Engineer: What is the target, and where does the binder sit on it?

Analyst: It is a peptidylprolyl isomerase, possibly just one domain of it. The site spans helices, strands and loops and is rich in charged side chains. All the structures and binding effects here come from computation, and none is measured.

Engineer: The binder is an antibody Fv, and these are the sequences.

Target: MTRLPRSTRLLWLIPLLALAGCSGGEAVTKQSIAKARKVWARAQIDDYDLDWTSSGTNNAYYRVTVRNGRVRSLEQVLPEGRTVELHPGKPEYFGVDGLFLTMAEELAQLGTDRPFGQAKGSKAVLLFTPDPKYGYPQSYRRDIVGATLPVAIDVVRFVPNPPRTKPSL

Starting design: VH: QVQLQQSDAELVKPGASVKISCKASGYDFTYYDMHWAKQKPEQGLEWIGYIYPGDGDTKYNEKFKGKATLTADKSSSTAYMQLNSLTSEDSAVYFCKRGAARHWGQGTTLTVSS VL: DIQMTQSPASLSVSVGETVTITCRASENVGFYLAWYQQKQGKSPQLLVYAATNLEDGVPSRFSGSGSGTQYSLKINSLQSEDFGSYYCQHYYSDTITFGGGTRLEIK

Structure prediction before any mutation:
Amino acid sequence: MTRLPRSTRLLWLIPLLALAGCSGGEAVTKQSIAKARKVWARAQIDDYDLDWTSSGTNNAYYRVTVRNGRVRSLEQVLPEGRTVELHPGKPEYFGVDGLFLTMAEELAQLGTDRPFGQAKGSKAVLLFTPDPKYGYPQSYRRDIVGATLPVAIDVVRFVPNPPRTKPSL
Amino acid sequence: QVQLQQSDAELVKPGASVKISCKASGYDFTYYDMHWAKQKPEQGLEWIGYIYPGDGDTKYNEKFKGKATLTADKSSSTAYMQLNSLTSEDSAVYFCKRGAARHWGQGTTLTVSS
Amino acid sequence: DIQMTQSPASLSVSVGETVTITCRASENVGFYLAWYQQKQGKSPQLLVYAATNLEDGVPSRFSGSGSGTQYSLKINSLQSEDFGSYYCQHYYSDTITFGGGTRLEIK
């Protein structure tokens, strides 16, 4: 009754696009980064709290405060819940502007002789999802066919314009 | 540090045009809107419009459409405002301003006098 | 276009007094509101951003308050250097609009 060859043929014609849509994100390109960055610029957020995670070759949970457009505190949250204050040489890489810069640098790797340490021409998929209201990279994914662990960045908390309760250091 | 350096004061005749510049440093010029504002002597501030230097997108206060033209040169990190068909009503201090709130140029005084 | 109605237009007050300046927006601006001080012949200087946050270096006698369509700047124990003009500004969207200004003068 319902086992029609046509429905089977339609399933065969359902393209990879349906599966790609389920994985989420748009291709990282100079244009898609610039589009998201414009949304972020137009949101006009100078103060925010940001928690984000990285996974792959480096697994970390970062807790960041940004005030007057600058990273003012940076902590790593350890698996047991304790925090450790970090003092990197380039703290700007840990705020939203830094996440955009990271994606641009990752994209630039595709044009190198050994992209991500792999042979030239290795298949890599770079996807990100901008936050629809604020434009910041809500998530980023890098996957290289057959070569390395997938890399992921996820923003897990974003609080714009928090009340100012701590002085700038 | 963010700096916005505007061009020098101008004294011009009615009917002329003038182009005021705003050179940006200390940040990526293409990542923020550049706004312009007008202040007549001993009066309040009026928003003129913005340009987004990353793609050249502009928006104007309706009052200034046809009067002001905003452009940007990415290679020199400089925004420009051209004012046309000058009259004494255009005599004012003009400010450039990056984005939200805190970064203003020093102002450029325009005097339109016969 | 979001209109900003600022009051009063001028005040004549003595050093040590407390001053409140108000700003009403024609629409909800969602805390996207700034206050500026402007001295004669100079560009505006930011006092308060995001309705309530003091800019670095601004004395604590200044405070911002309000939400939605109603906002205030308060100056406690006015000092001689506080005389000048004050403006509110919204930045709720990609546009900005200024209030009409308040001239604060020595009585």

How do they meet?

Analyst: Numbering runs sequentially along each chain. Binder residues carry VH or VL, and the rest belong to the target. VH CDR-H1 and CDR-H2 face the basic helix residues R37, K38 and R42, while CDR-H3 reaches Q44, D46 and N68. VL touches I45, D47, N68, R72 and R164.

Engineer: The first candidate is VH Y31W, in CDR-H1. How does it fare?

Analyst: It ranks higher than the start and becomes the incumbent, the design that new candidates build on and are compared with. The tyrosine packs against R37, whereas tryptophan reaches L101 as well, probably because its larger ring covers more nonpolar surface. VL Y49 also gains a hydrogen bond to the N68 backbone.

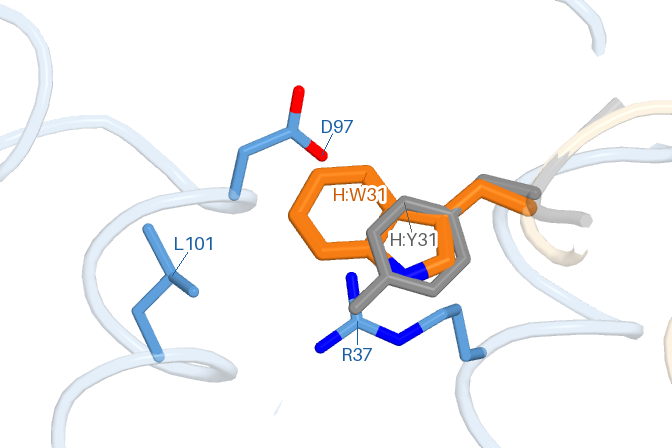
VH Y31W beside R37, D97 and L101, with the old side chain gray, the new one orange and target residues blue. In every panel, a dashed line is a polar contact in that particular model; the text counts only contacts that most of the models share.

Engineer: What about VH Y52Q, in CDR-H2?

Analyst: Predicted binding is much weaker. VH Y52 lies against K38, and with glutamine there is no reliable pose to inspect. A flexible amide may be a poor substitute for a flat ring alongside the lysine's carbon chain.

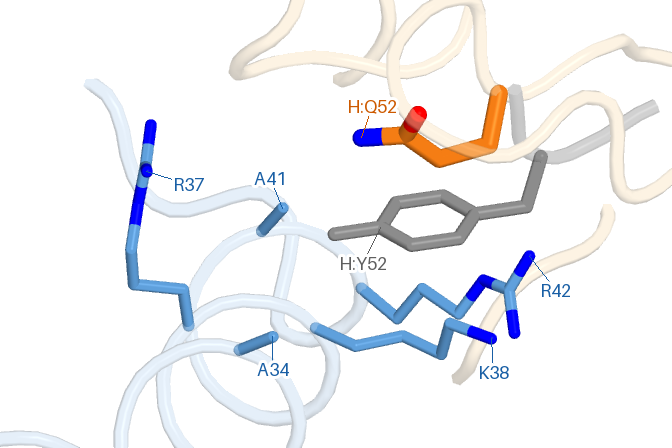
VH Y52Q with A34, R37, K38, A41 and R42.

Engineer: And VH Y52D at the same position?

Analyst: It also ranks far lower, and the complex again cannot be placed with confidence. An acid might seem a natural partner for K38, but both replacements remove the ring, which suggests that packing is what this position supplies.

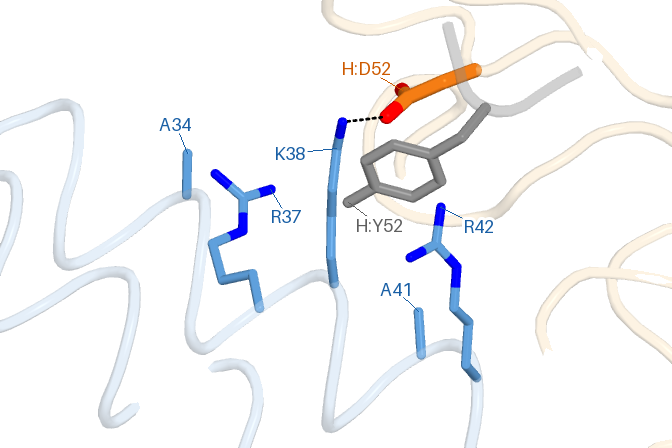
VH Y52D with A34, R37, K38, A41 and R42.

Engineer: How does VH D57E do, further along that loop?

Analyst: It is expected to help, and it becomes the incumbent. Glutamate keeps the aspartate's salt bridges to K38 and R42, though the packing on K38 goes. Hydrogen bonds appear from VH Y50 to R42 and from VL N53 to N161. The extra length may let the charges pair more comfortably.

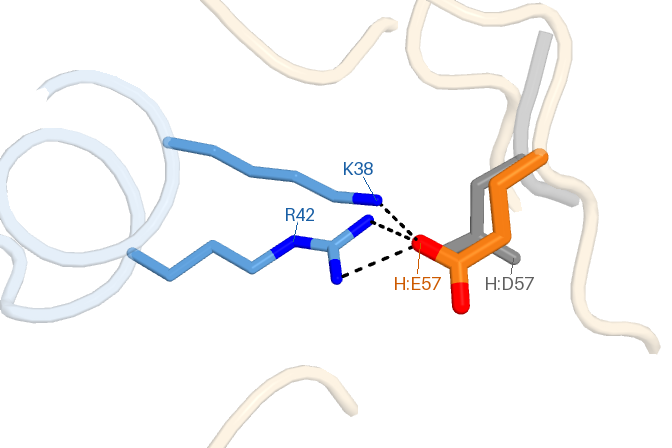
VH D57E with K38 and R42.

Engineer: What happens with VH G54D, also in CDR-H2?

Analyst: It scores below the incumbent. The glycine has no lasting target contact, and aspartate forms a salt bridge with R37, but the pose moves. VH W31 gains packing on D97 and VH R102 on N68, while VL F31 leaves I45 and N161, and VL N53 loses its bond to N161. Those losses may outweigh the new charge pair.

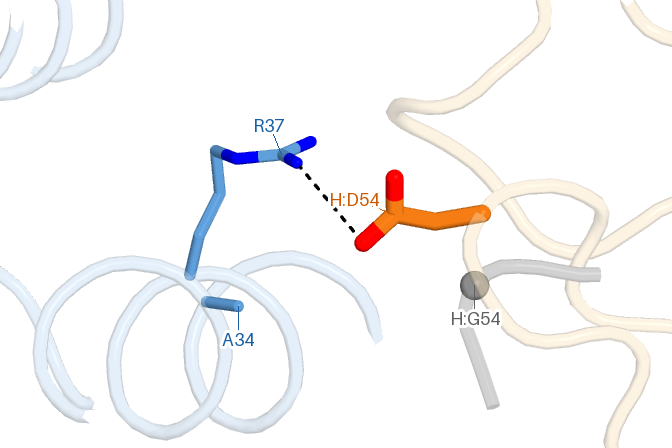
VH G54D with A34 and R37.

Engineer: Next is VH A100G/A101P, in CDR-H3.

Analyst: Predicted affinity is higher, and both mutations are carried forward. VH G100 keeps the backbone hydrogen bond to Q44 without the alanine's packing, and VH P101 loses a faint touch on Q44. The D46 salt bridge passes from VH R102 to VH R98. VH W31 gains packing on D97 and VH D33 on R42, while the hydrogen bonds from VH Y50 to R42 and VH R102 to N68 go. The pair may reshape the loop favorably, but neither can be credited alone.

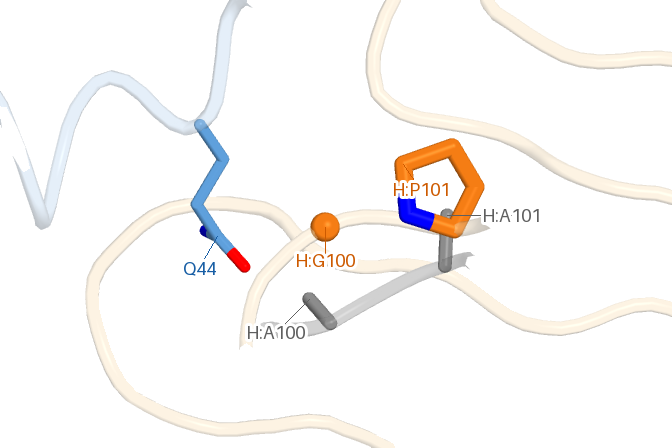
VH A100G/A101P near Q44, with the old binder laid onto the new pose.

Engineer: What does VH G100V do together with VL Y91L, in CDR-L3?

Analyst: The combination is expected to hurt. Valine keeps the backbone bond to Q44 and adds packing on D46, whose salt bridge returns from VH R98 to VH R102. Leucine still rests against Q44 but lacks the backbone hydrogen bond that VL Y91 makes to it. Either mutation could be responsible.

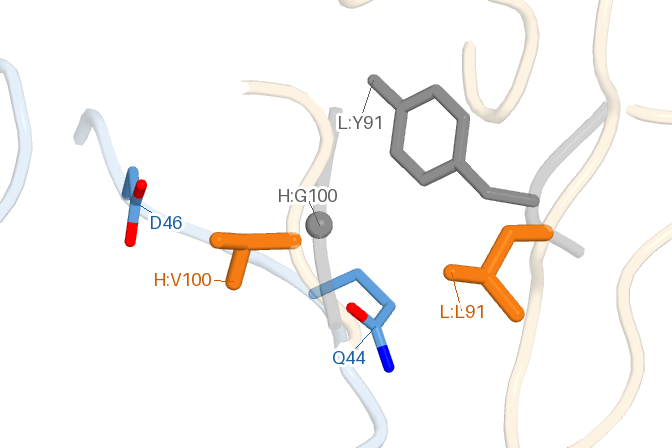
VH G100V and VL Y91L with Q44 and D46.

Engineer: And VL F31K, in CDR-L1?

Analyst: It ranks about level, so the incumbent stays. The phenylalanine packs against P160 and N161, whereas lysine finds no stable partner, and neighboring VL Y32 loses its hold on A43. These contacts appear dispensable.

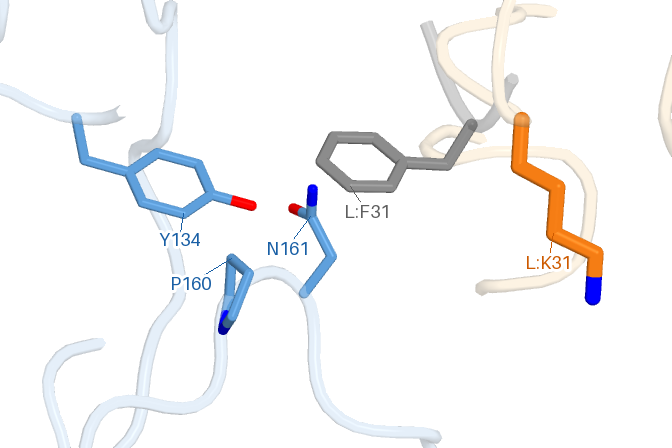
VL F31K with Y134, P160 and N161.

Engineer: How about VH Y50A, in CDR-H2, with VL Y32V, in CDR-L1?

Analyst: That candidate scores far below the incumbent. VH Y50 packs against R42, and VL Y32 packs against A43 and hydrogen-bonds to its backbone. Neither smaller replacement keeps steady contact, and new salt bridges from VL D94 to R42 and VH R102 to D46 do not compensate. Since the A43 contacts also vanish with VL F31K at no evident cost, VH Y50 may be the greater loss, though it is not tested alone.

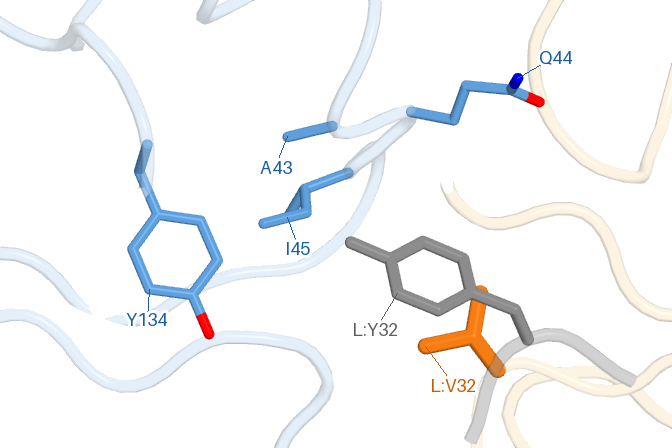
VL Y32V with A43, Q44, I45 and Y134.

Engineer: What comes of VL Y91V/S93R, both in CDR-L3?

Analyst: Predicted affinity is much lower. Both original residues make backbone hydrogen bonds to Q44. Valine retains only packing, and arginine merely brushes R42, a like charge. VH G100 also loses its bond to Q44, and VH R102 switches from D47 to D46. The collapse of the bonding around Q44 is a plausible cause, with neither mutation isolated.

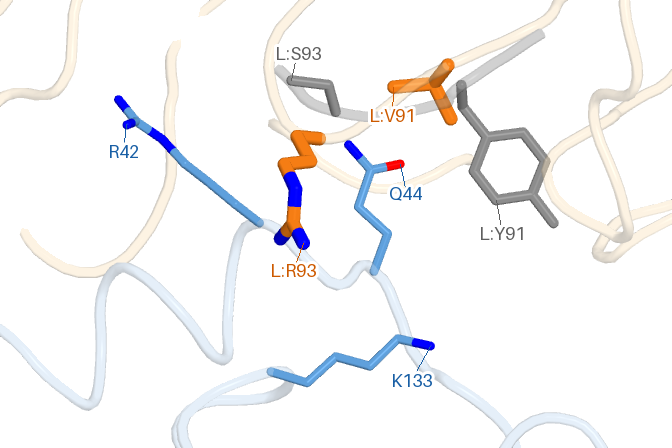
VL Y91V/S93R with R42, Q44 and K133.

Engineer: What about VH R102K, in CDR-H3?

Analyst: It ranks far lower, and no dependable pose emerges. The arginine forms a salt bridge with D47 and packs against N68, despite lying near the positive R164. Lysine keeps the charge, so the position probably needs arginine's reach or its broad, flat guanidinium group.

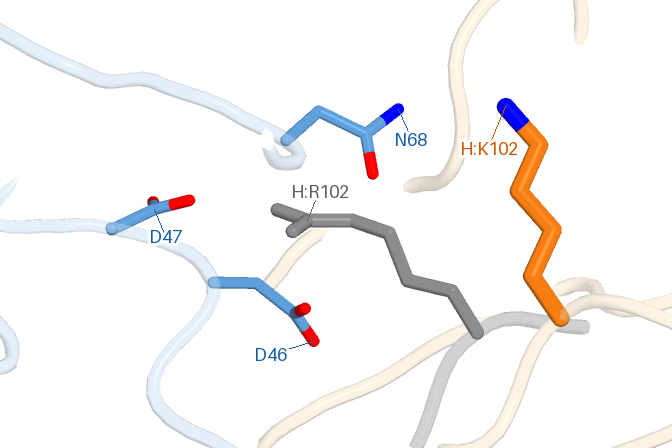
VH R102K with D46, D47 and N68.

Engineer: How does VL Y32M compare?

Analyst: Predicted binding is essentially unchanged, and the mutation is not kept. Methionine gives up the tyrosine's hydrogen bond and packing at A43 and only grazes A43, Q44 and N161. VL Y49 also stops packing against R164. A ring seems optional at VL position 32.

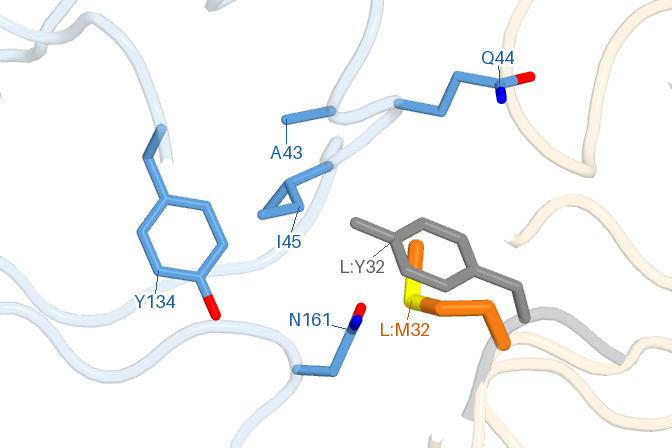
VL Y32M with A43, Q44, I45, Y134 and N161.

Engineer: And VL Y32K?

Analyst: It is expected to hurt badly. Lysine preserves the hydrogen bond to the A43 backbone, but the binder repositions. VH W31 leaves L101, VH D33 stops packing against R42, and VH R98 loses D46, despite new salt bridges from VH D28 to R37 and VH R102 to D46. As methionine is tolerated, the positive charge may be what disturbs the fit.

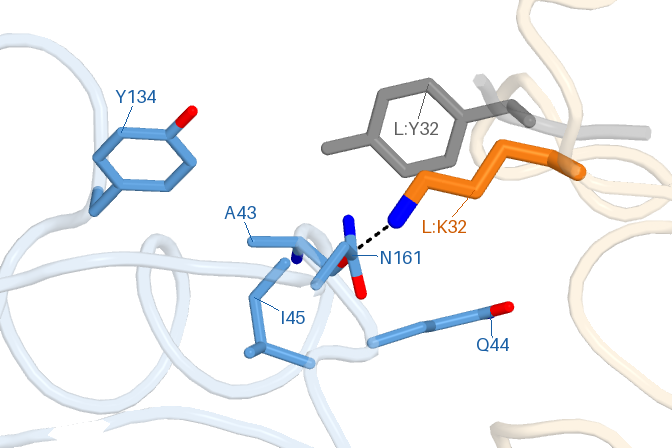
VL Y32K with A43, Q44, I45, Y134 and N161.

Engineer: What if VH G54E accompanies VL F31K?

Analyst: The pair scores about even with the incumbent, which stays. Like glycine, the glutamate makes no lasting contact. The lysine again gives up P160 and N161, VL Y32 lets go of A43, and VL Y49 loses packing on R164. Since VL F31K alone is neutral, the glutamate appears to add little.

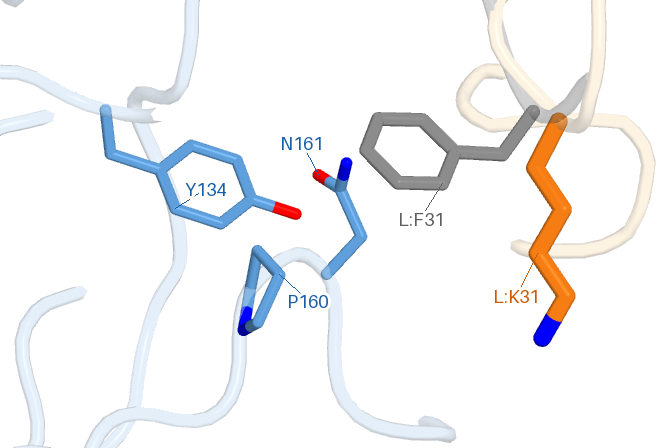
VL F31K with Y134, P160 and N161.

Engineer: What is the effect of VH D55N, in CDR-H2?

Analyst: Predicted binding is far weaker, and the pose is too uncertain to read. The aspartate forms a salt bridge with K38. Asparagine is nearly the same size but neutral, which points to the charge as the important feature.

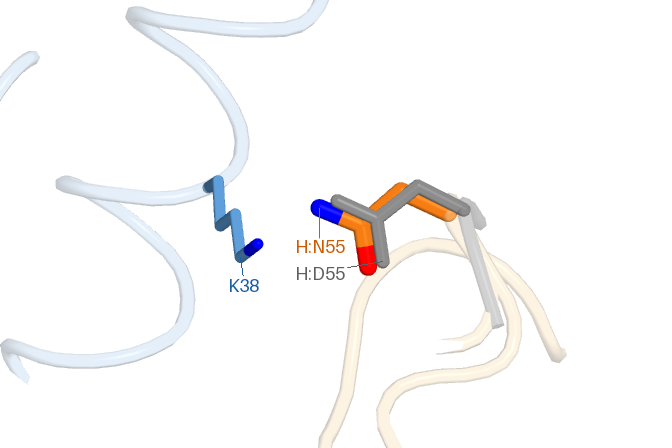
VH D55N near K38, with the variant laid onto the earlier design's pose.

Engineer: And VH W31E/H103L, in CDR-H1 and CDR-H3?

Analyst: It ranks much lower and yields no trustworthy pose. VH W31 covers R37, D97 and L101, while VH H103 only skims N68. Losing the large ring and putting an acid near D97 is the likelier cause, but the leucine cannot be ruled out.

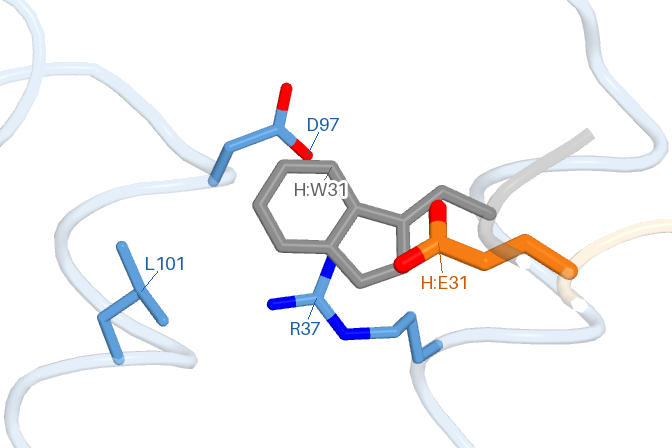
VH W31E with R37, D97 and L101.

Engineer: How does VL S93H fare, in CDR-L3?

Analyst: Predicted affinity is about the same, so the incumbent stands. Histidine keeps the serine's hydrogen bond to Q44. That bond uses the binder's backbone, which probably explains why this swap is tolerated.

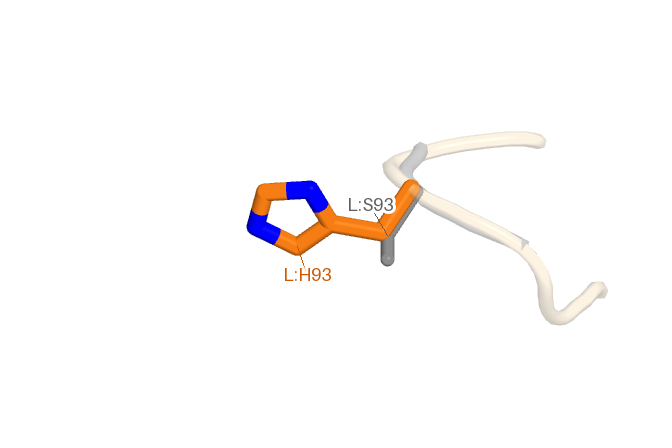
VL S93H, with no target residue close enough to be drawn.

Engineer: Which design is best overall?

Analyst: The one carrying VH Y31W/D57E/A100G/A101P, with VL unchanged. It ranks far higher than the start, and its interface is predicted with confidence.

Final design: VH: QVQLQQSDAELVKPGASVKISCKASGYDFTWYDMHWAKQKPEQGLEWIGYIYPGDGETKYNEKFKGKATLTADKSSSTAYMQLNSLTSEDSAVYFCKRGGPRHWGQGTTLTVSS VL: DIQMTQSPASLSVSVGETVTITCRASENVGFYLAWYQQKQGKSPQLLVYAATNLEDGVPSRFSGSGSGTQYSLKINSLQSEDFGSYYCQHYYSDTITFGGGTRLEIK

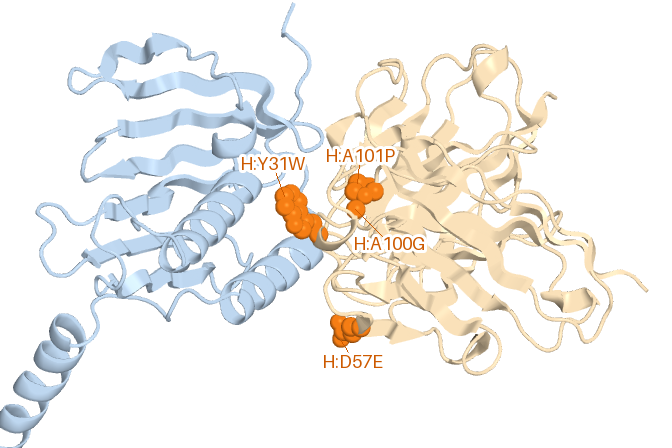
The whole final complex, with the target pale blue, the binder pale orange and side chains that differ from the start as orange spheres.

Engineer: So what does this target want from a binder?

Analyst: At the basic helix, the predictions favor rings and acids together. That means tryptophan at VH 31 over R37, D97 and L101, tyrosine at VH 52 against K38, and probably tyrosine at VH 50 against R42. Aspartate at VH 55 and glutamate at VH 57 pair with K38, and VH E57 and VH D33 pair with R42.

In the adjoining loop, they favor backbone hydrogen bonds to Q44 from VH G100, VL Y91 and VL position 93, with proline at VH 101 accompanying the glycine. The acidic D46 and D47 take arginines at VH 98 and VH 102. VL Y49 and VL D56 hold the region around D47, R72 and R164, though neither is varied. There is some freedom at VL 31, and for methionine at VL 32 or histidine at VL 93.

The predictions argue against losing the VH 52 ring, neutralizing VH D55, or placing lysine at VH 102 or VL 32. They also disfavor aspartate at VH 54, where a new salt bridge comes with a shifted pose and lost contacts elsewhere.